# A nanobody on the helical face of a Brachyspira Smr protein

The surface we are looking at belongs to an Smr domain-containing protein from Brachyspira. The patch that the binder covered was mostly helical and mostly oily: a stretch of methionine, leucine, isoleucine and phenylalanine, with an arginine, a tyrosine and a serine toward one end. Every structure and outcome I describe was computed rather than measured.

Here is the target, which may be one domain of the full protein: MNLFIDLHRKSAKEARRYFTSLLMMLCILKLLFGDNLSINIEIVFGRGLHSENKRPILKYVILRQAERYKYFGYKYKLNKKTANGSMIITF

And here is the starting nanobody: QLQLVESGGGLVQAGGSLRLSCTASGSIVSAGWFRQGPGKEREFVAYINLELGIRYYADSVKGRFTISRDNAKNTLYLQMNSLKSEDTAVYYCAAFIPSGGLYIVWGKGTRVTVSS

The predicted pose of the binder on its target:
Amino acid sequence: MNLFIDLHRKSAKEARRYFTSLLMMLCILKLLFGDNLSINIEIVFGRGLHSENKRPILKYVILRQAERYKYFGYKYKLNKKTANGSMIITF
Amino acid sequence: QLQLVESGGGLVQAGGSLRLSCTASGSIVSAGWFRQGPGKEREFVAYINLELGIRYYADSVKGRFTISRDNAKNTLYLQMNSLKSEDTAVYYCAAFIPSGGLYIVWGKGTRVTVSS
Repeated sequence: MNLFIDLHRKSAKEARRYFTSLLMMLCILKLLFGDNLSINIEIVFGRGLHSENKRPILKYVILRQAERYKYFGYKYKLNKKTANGSMIITF
Repeated sequence: QLQLVESGGGLVQAGGSLRLSCTASGSIVSAGWFRQGPGKEREFVAYINLELGIRYYADSVKGRFTISRDNAKNTLYLQMNSLKSEDTAVYYCAAFIPSGGLYIVWGKGTRVTVSS
């Protein structure tokens, strides 16, 4: 499964809800398929470094959720090709 | 307690089509279809996440089966086209509930028999 998901235009609340639903789906699919399913997902949330009066709230929200549910068994890392404006999730 | 009731099973000739329905007693976000053929273990058929708009299919049914939803009726569908004898099974609707961990609600099943 290869997915590209762009969250950068969502509110922090909407992005958190959407991303949490995604992590639950990955857990379900991995439970059902185990080693027969390979998962690779790019999640775009933006760098947050371009806004002088804004914190990178979306990035922090998404990273916190990714760490919170890491016990599901997926791995994640920031994507250097997007200057850390996205993450790659593998399962 | 969430309840799922499947319907639409029956006898169909190979190459034919059939649509299964699954009516839920409450809201679902994450659901799917499974099947159990004679002498086999229950296997995955199709998955839908309604919030993400993501659908996923087993390789054996990809291009032949379509999972969908009627938003107005809390009803999940499985459209089965180009049916084969290998598709003969009891088909189960399932809902995935993310409450303290993964919890699965199963329907009672509906029987599909594909004759040659």

Residues are numbered sequentially along each chain, without an antibody numbering scheme. Each trial made one substitution in the best design so far, which I will call the template.

## The hydrophobic patch and its polar edge

The first trial changed binder Phe96 to Val, and this variant was predicted to be a weaker binder than the template. The phenylalanine ring had rested against target Ile28 and Leu32. With valine, the nanobody could not be placed reliably. Valine is hydrophobic too, but much shorter, so it plausibly lacked the reach.

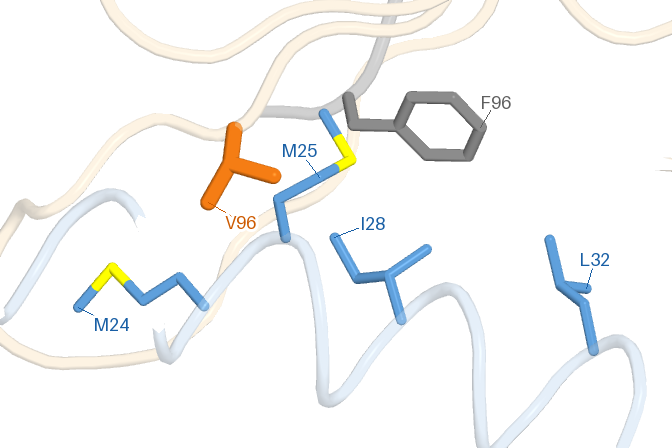
Binder Phe96 to Val beside target Met24, Met25, Ile28 and Leu32, with the old side chain gray, the new one orange and the target's residues blue. Here and below, any dashes link polar atoms that lie close in one sampled model; the text counts only contacts that most of the models share.

Carrying Asn49 to Leu, the nanobody was expected to bind more weakly than the template. The asparagine had made a hydrogen bond to target Ser21, and the leucine variant had no trustworthy binding arrangement. Leucine is similar in size but its side chain cannot hydrogen bond, which suggests that the polar amide mattered.

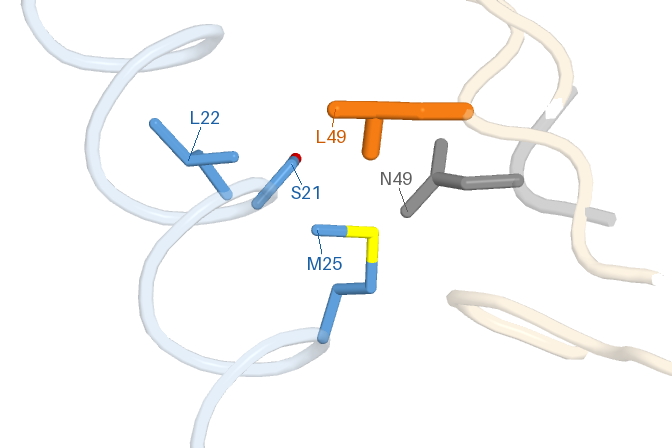
Binder Asn49 to Leu, with target Ser21, Leu22 and Met25.

For the binder's Val29 to Gly variant, predicted binding persisted about unchanged, and the template stayed. Valine had only grazed target Ser21, and glycine made no consistent contact, so there was apparently little to lose. Binder Tyr47 also came away from target Leu29, at no evident cost.

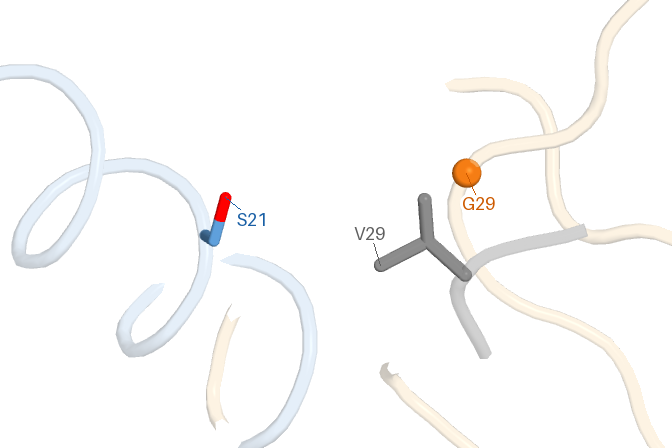
Binder Val29 to Gly, near target Ser21.

Next, binder Glu51 to Trp: computed binding held steady versus the template, and glutamate was kept. It had lain against target Arg17 and formed a salt bridge with it, whereas tryptophan merely brushed target Arg17 and Ser21. Binder Tyr47 again lost target Leu29. The salt bridge therefore seemed dispensable, at least in this design.

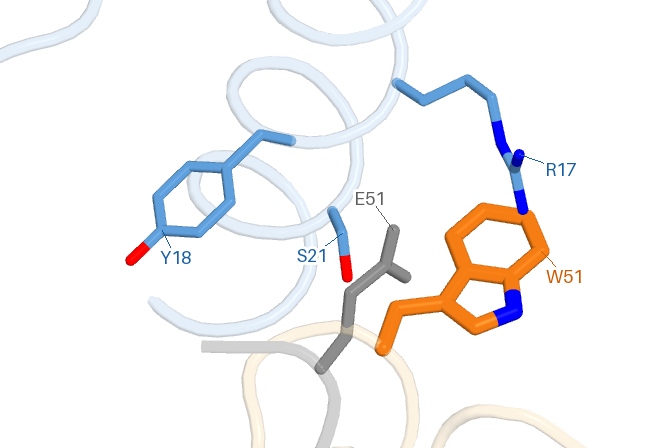
Binder Glu51 to Trp, with target Arg17, Tyr18 and Ser21.

With binder Phe96 to Leu, modelled binding went down. In place of the ring's contacts with target Ile28 and Leu32, there was no dependable complex to inspect. Leucine reaches farther than valine and still fell short of the template, so I infer that this position called for the size or flat face of a ring.

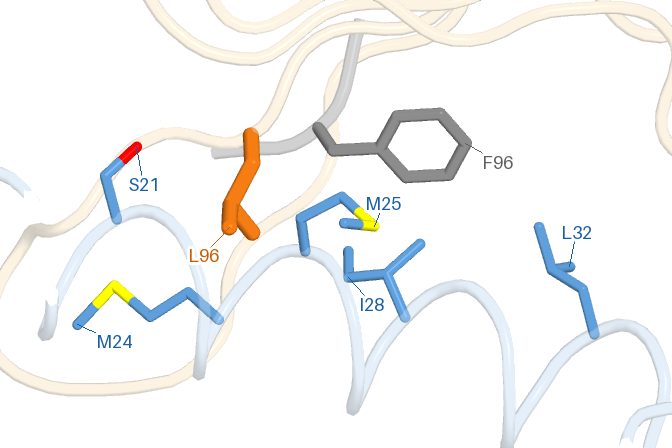
Binder Phe96 to Leu, with target Met24, Met25, Ile28 and Leu32.

## Around the target's methionines

The predicted effect of binder Ser30 to Gln on binding was favorable, and this variant became the template. Serine had scarcely reached target Ile28, while glutamine settled against it. The longer side chain probably closed a gap. Remember that glutamine, for all its polar tip, has a carbon stem that can lie on a hydrophobic neighbor.

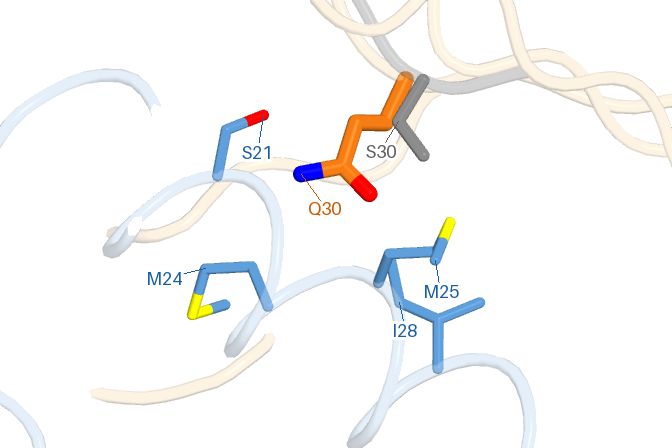
Binder Ser30 to Gln, with target Ser21, Met24, Met25 and Ile28.

As a variant of this new template, Leu52 to Val was computed to be a weaker binder. Leucine had spanned target Tyr18, Leu22 and Met25, but valine retained only Tyr18. Next door, binder Glu51 lost a hydrogen bond to target Ser21. The shorter side chain likely left part of this hydrophobic surface uncovered.

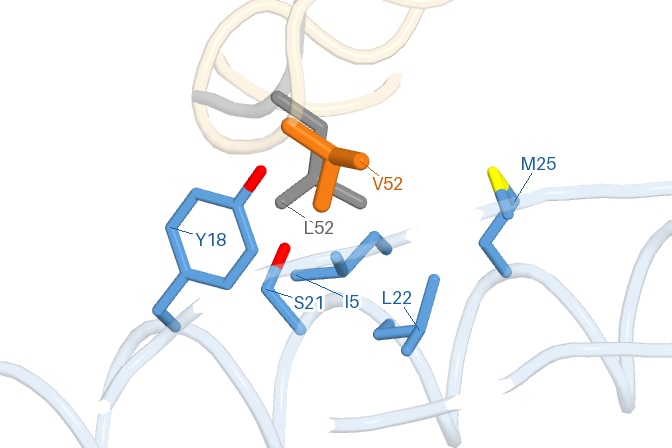
Binder Leu52 to Val, with target Tyr18, Ser21, Leu22 and Met25.

Carrying Pro98 to Phe, the nanobody was predicted to bind far more strongly than the template. Proline had touched target Met24. Phenylalanine kept that contact and extended to target Cys27, while binder Leu102 gained contact with target Leu31. Burying more hydrophobic surface is the likely reason, though releasing proline's backbone constraint may have contributed. Phe98 joined Gln30 in the template.

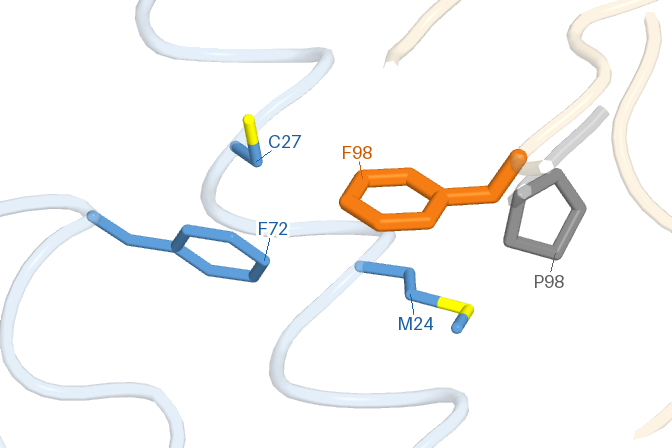
Binder Pro98 to Phe, with target Met24, Cys27 and Phe72.

For the binder's Gln30 to Ile variant, modelled binding deteriorated sharply. Glutamine had by now been lying against target Met24 and Ile28, and with isoleucine no convincing placement emerged. Oily neighbors did not guarantee that an oily residue would suit. Perhaps the polar tip was missed, or the branch close to the backbone fitted badly.

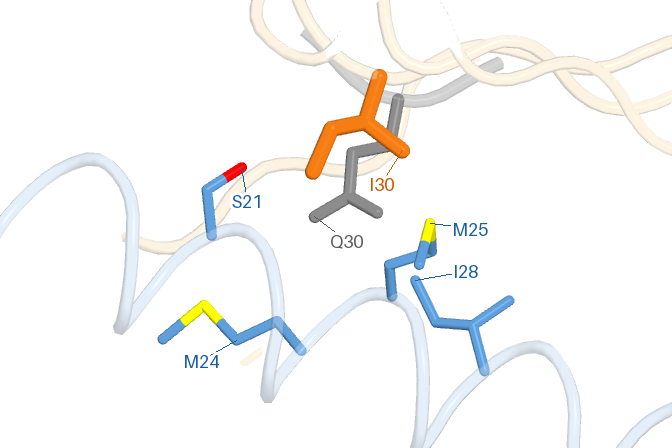
Binder Gln30 to Ile, with target Ser21, Met24, Met25 and Ile28.

Then binder Gln30 to His: predicted binding improved over the template. Histidine preserved the contacts with target Met24 and Ile28 and added target Ser21, which binder Leu52 gave up. A compact, polar ring may suit this boundary between a serine and hydrophobic side chains. The template now carried His30 and Phe98.

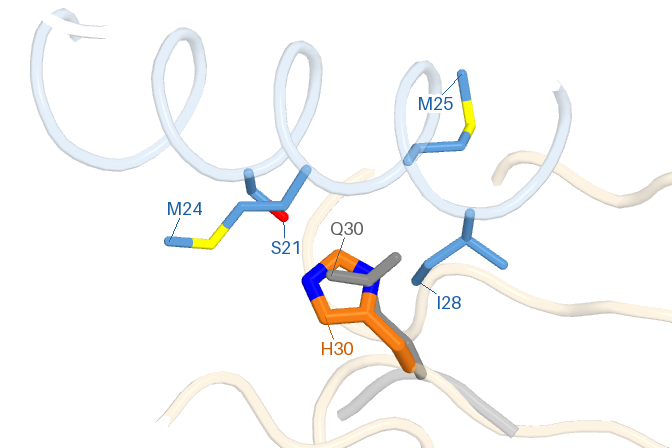
Binder Gln30 to His, with target Ser21, Met24, Met25 and Ile28.

## The flank along target Tyr18, Leu22 and Met25

With binder Tyr47 to Leu, computed binding stayed put, and so did the template. Both side chains met target Met25, Ile28 and Leu29, suggesting that the ring was not essential. Elsewhere, binder His30 gained a hydrogen bond to the backbone of target Ser21, and binder Asn49 reached target Met25. Against that, binder Glu51 lost its packing with target Arg17 and Tyr18, and binder Leu102 left target Leu31.

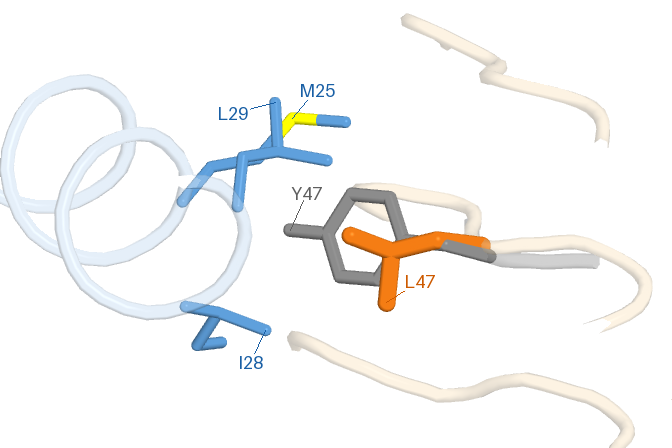
Binder Tyr47 to Leu, with target Met25, Ile28 and Leu29.

The modelled effect of binder Ile54 to Thr on binding was unfavorable. Either residue touched target Met25, but in the variant binder Tyr47 lost target Leu29. That loss had been tolerated before, so I suspect the threonine itself, a smaller and more polar partner for methionine.

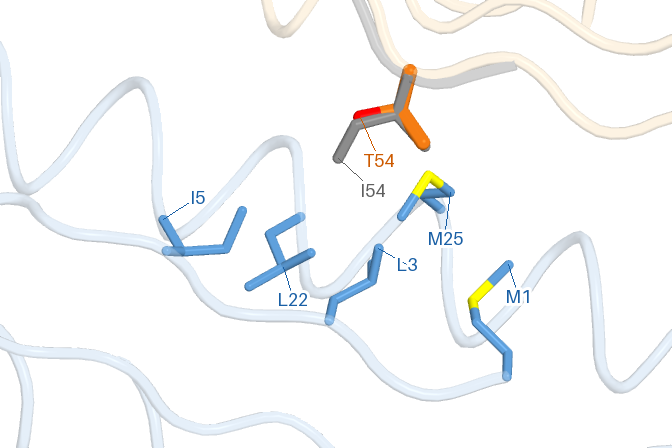
Binder Ile54 to Thr, with target Met1, Leu3, Ile5, Leu22 and Met25.

As a variant of the template, Leu52 to Phe was predicted to be a far weaker binder. Leucine had sat against target Tyr18 and Leu22, and phenylalanine kept both and added target Ser21. The contacts alone did not explain the drop. Taken with the valine result, it hinted at a space that fitted leucine's size and shape.

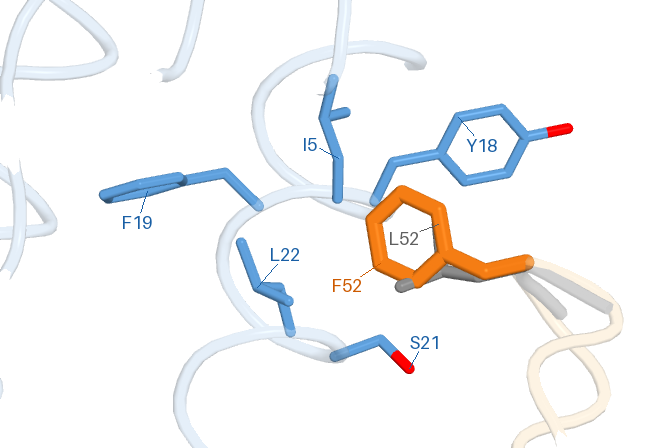
Binder Leu52 to Phe, with target Ile5, Tyr18, Phe19, Ser21 and Leu22.

## The helical face at target Ile28

Carrying His30 to Tyr, the nanobody was expected to bind far more weakly than the template. Tyrosine held on to target Met24 and Ile28 but lost Ser21. Binder Glu51 also parted from target Tyr18, and binder Tyr56 from target Phe33 and Leu37. The larger ring may have kept the rest of the interface from seating properly.

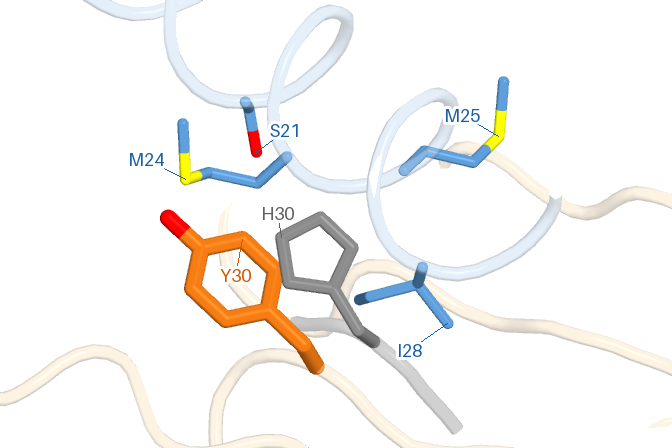
Binder His30 to Tyr, with target Ser21, Met24, Met25 and Ile28.

For the binder's His30 to Leu variant, computed binding deteriorated greatly. Where histidine had nestled among target Ser21, Met24 and Ile28, leucine only skimmed Ser21 and Met24, and the nanobody shifted. Binder Tyr47 lost target Leu29, and binder Glu51 no longer packed against target Arg17 or Tyr18. As with isoleucine, a purely aliphatic side chain seemed a poor match here.

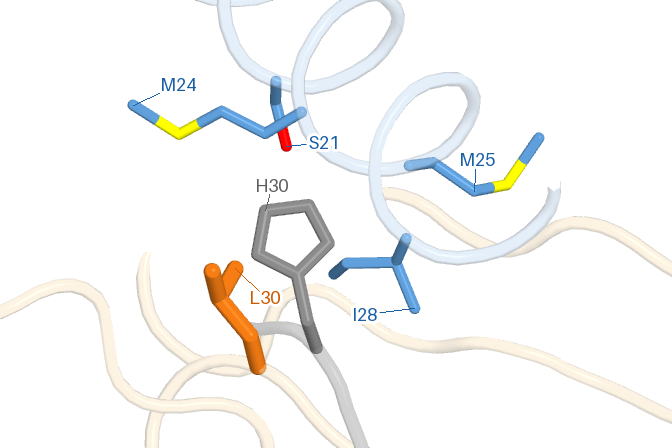
Binder His30 to Leu, with target Ser21, Met24, Met25 and Ile28.

Next, binder Phe96 to Lys: predicted binding fell far below the template's. The ring had covered target Ile28, and the lysine variant could not be positioned with any certainty. Lysine both removed the ring and brought a charge toward a hydrophobic surface, where giving up its surrounding water would presumably be costly.

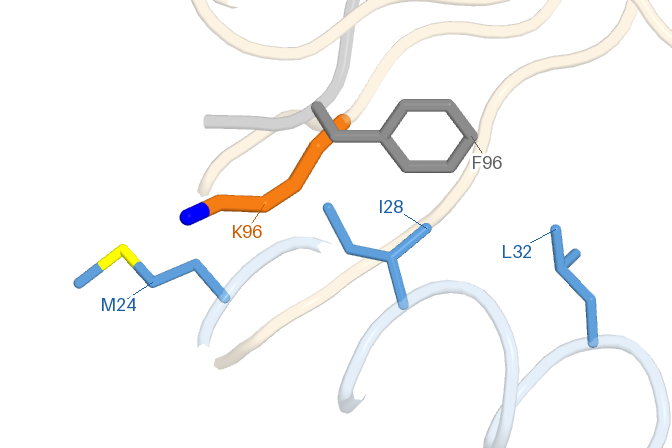
Binder Phe96 to Lys, with target Met24, Ile28 and Leu32.

## The rim at target Arg17 and Ser21

With binder Val29 to Asn, modelled binding stayed about level, and valine remained. Its glancing contact with target Ser21 gave way to no stable contact at all. Binder Phe96 gained target Leu32, while binder Tyr47 and Tyr56 lost target Leu29 and binder Glu51 lost its hydrogen bond to target Ser21. As with glycine, position 29 appeared peripheral.

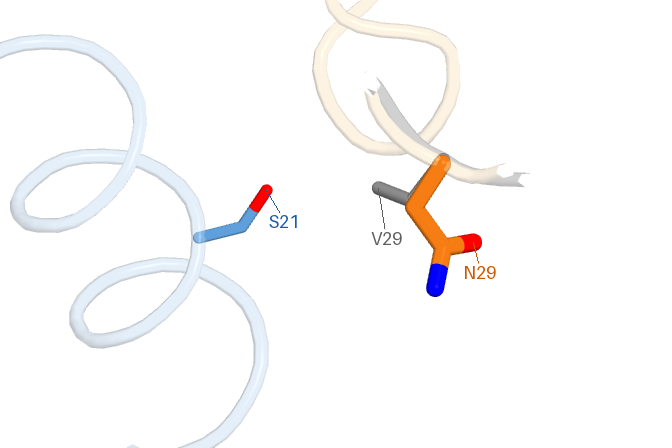
Binder Val29 to Asn, near target Ser21.

The predicted effect of binder Glu51 to Lys on binding was strongly unfavorable. Glutamate had lain against target Arg17, Tyr18 and Ser21, with a salt bridge to the arginine and a hydrogen bond to the serine. Lysine yielded no reliable complex. Since neutral tryptophan had been tolerated, albeit in an earlier template, repulsion from target Arg17 seemed a likelier cause than the missing salt bridge alone.

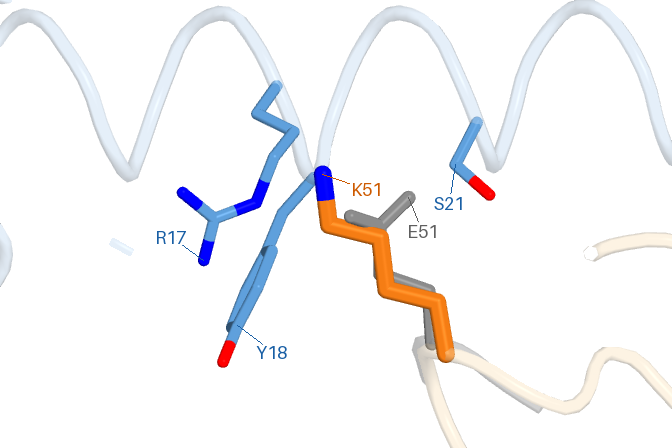
Binder Glu51 to Lys, with the variant laid onto the template's pose beside target Arg17, Tyr18 and Ser21.

## The interface as a whole

The best design differed from the start by Ser30 to His, reached by way of glutamine, and Pro98 to Phe. It was predicted to bind far better than the starting nanobody, and its interface was modelled with confidence.

Here is its sequence: QLQLVESGGGLVQAGGSLRLSCTASGSIVHAGWFRQGPGKEREFVAYINLELGIRYYADSVKGRFTISRDNAKNTLYLQMNSLKSEDTAVYYCAAFIFSGGLYIVWGKGTRVTVSS

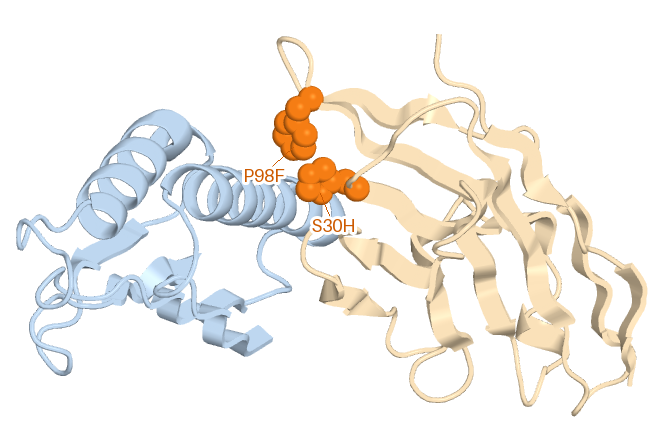
The whole final complex, with the target pale blue, the binder pale orange and the changed side chains, His30 and Phe98, as orange spheres.

So what did this target want from a binder? The predictions favored broad hydrophobic cover, with binder Phe96 on target Ile28 and binder Phe98 across target Met24, Cys27 and Ile28. On the flank, they favored leucine at binder position 52, against target Tyr18 and Leu22, and isoleucine at binder position 54, against target Met25. Binder position 47 accepted tyrosine or leucine. Binder Phe34, Phe44, Tyr56 and Leu102 completed the cover, although no trial tested them.

Toward the polar end, the predictions favored histidine at binder position 30, with glutamine next best, and asparagine at binder position 49, hydrogen bonded to target Ser21. Binder position 51, facing target Arg17, did well with glutamate and had tolerated tryptophan, while binder position 29 mattered little.

As for what to avoid in the binder, the predictions argued against a positive charge at 51, an aliphatic or charged replacement for the ring at 96, and isoleucine, leucine or bulky tyrosine at 30. They also disfavored leucine at 49, threonine at 54, and either shrinking Leu52 to valine or enlarging it to phenylalanine.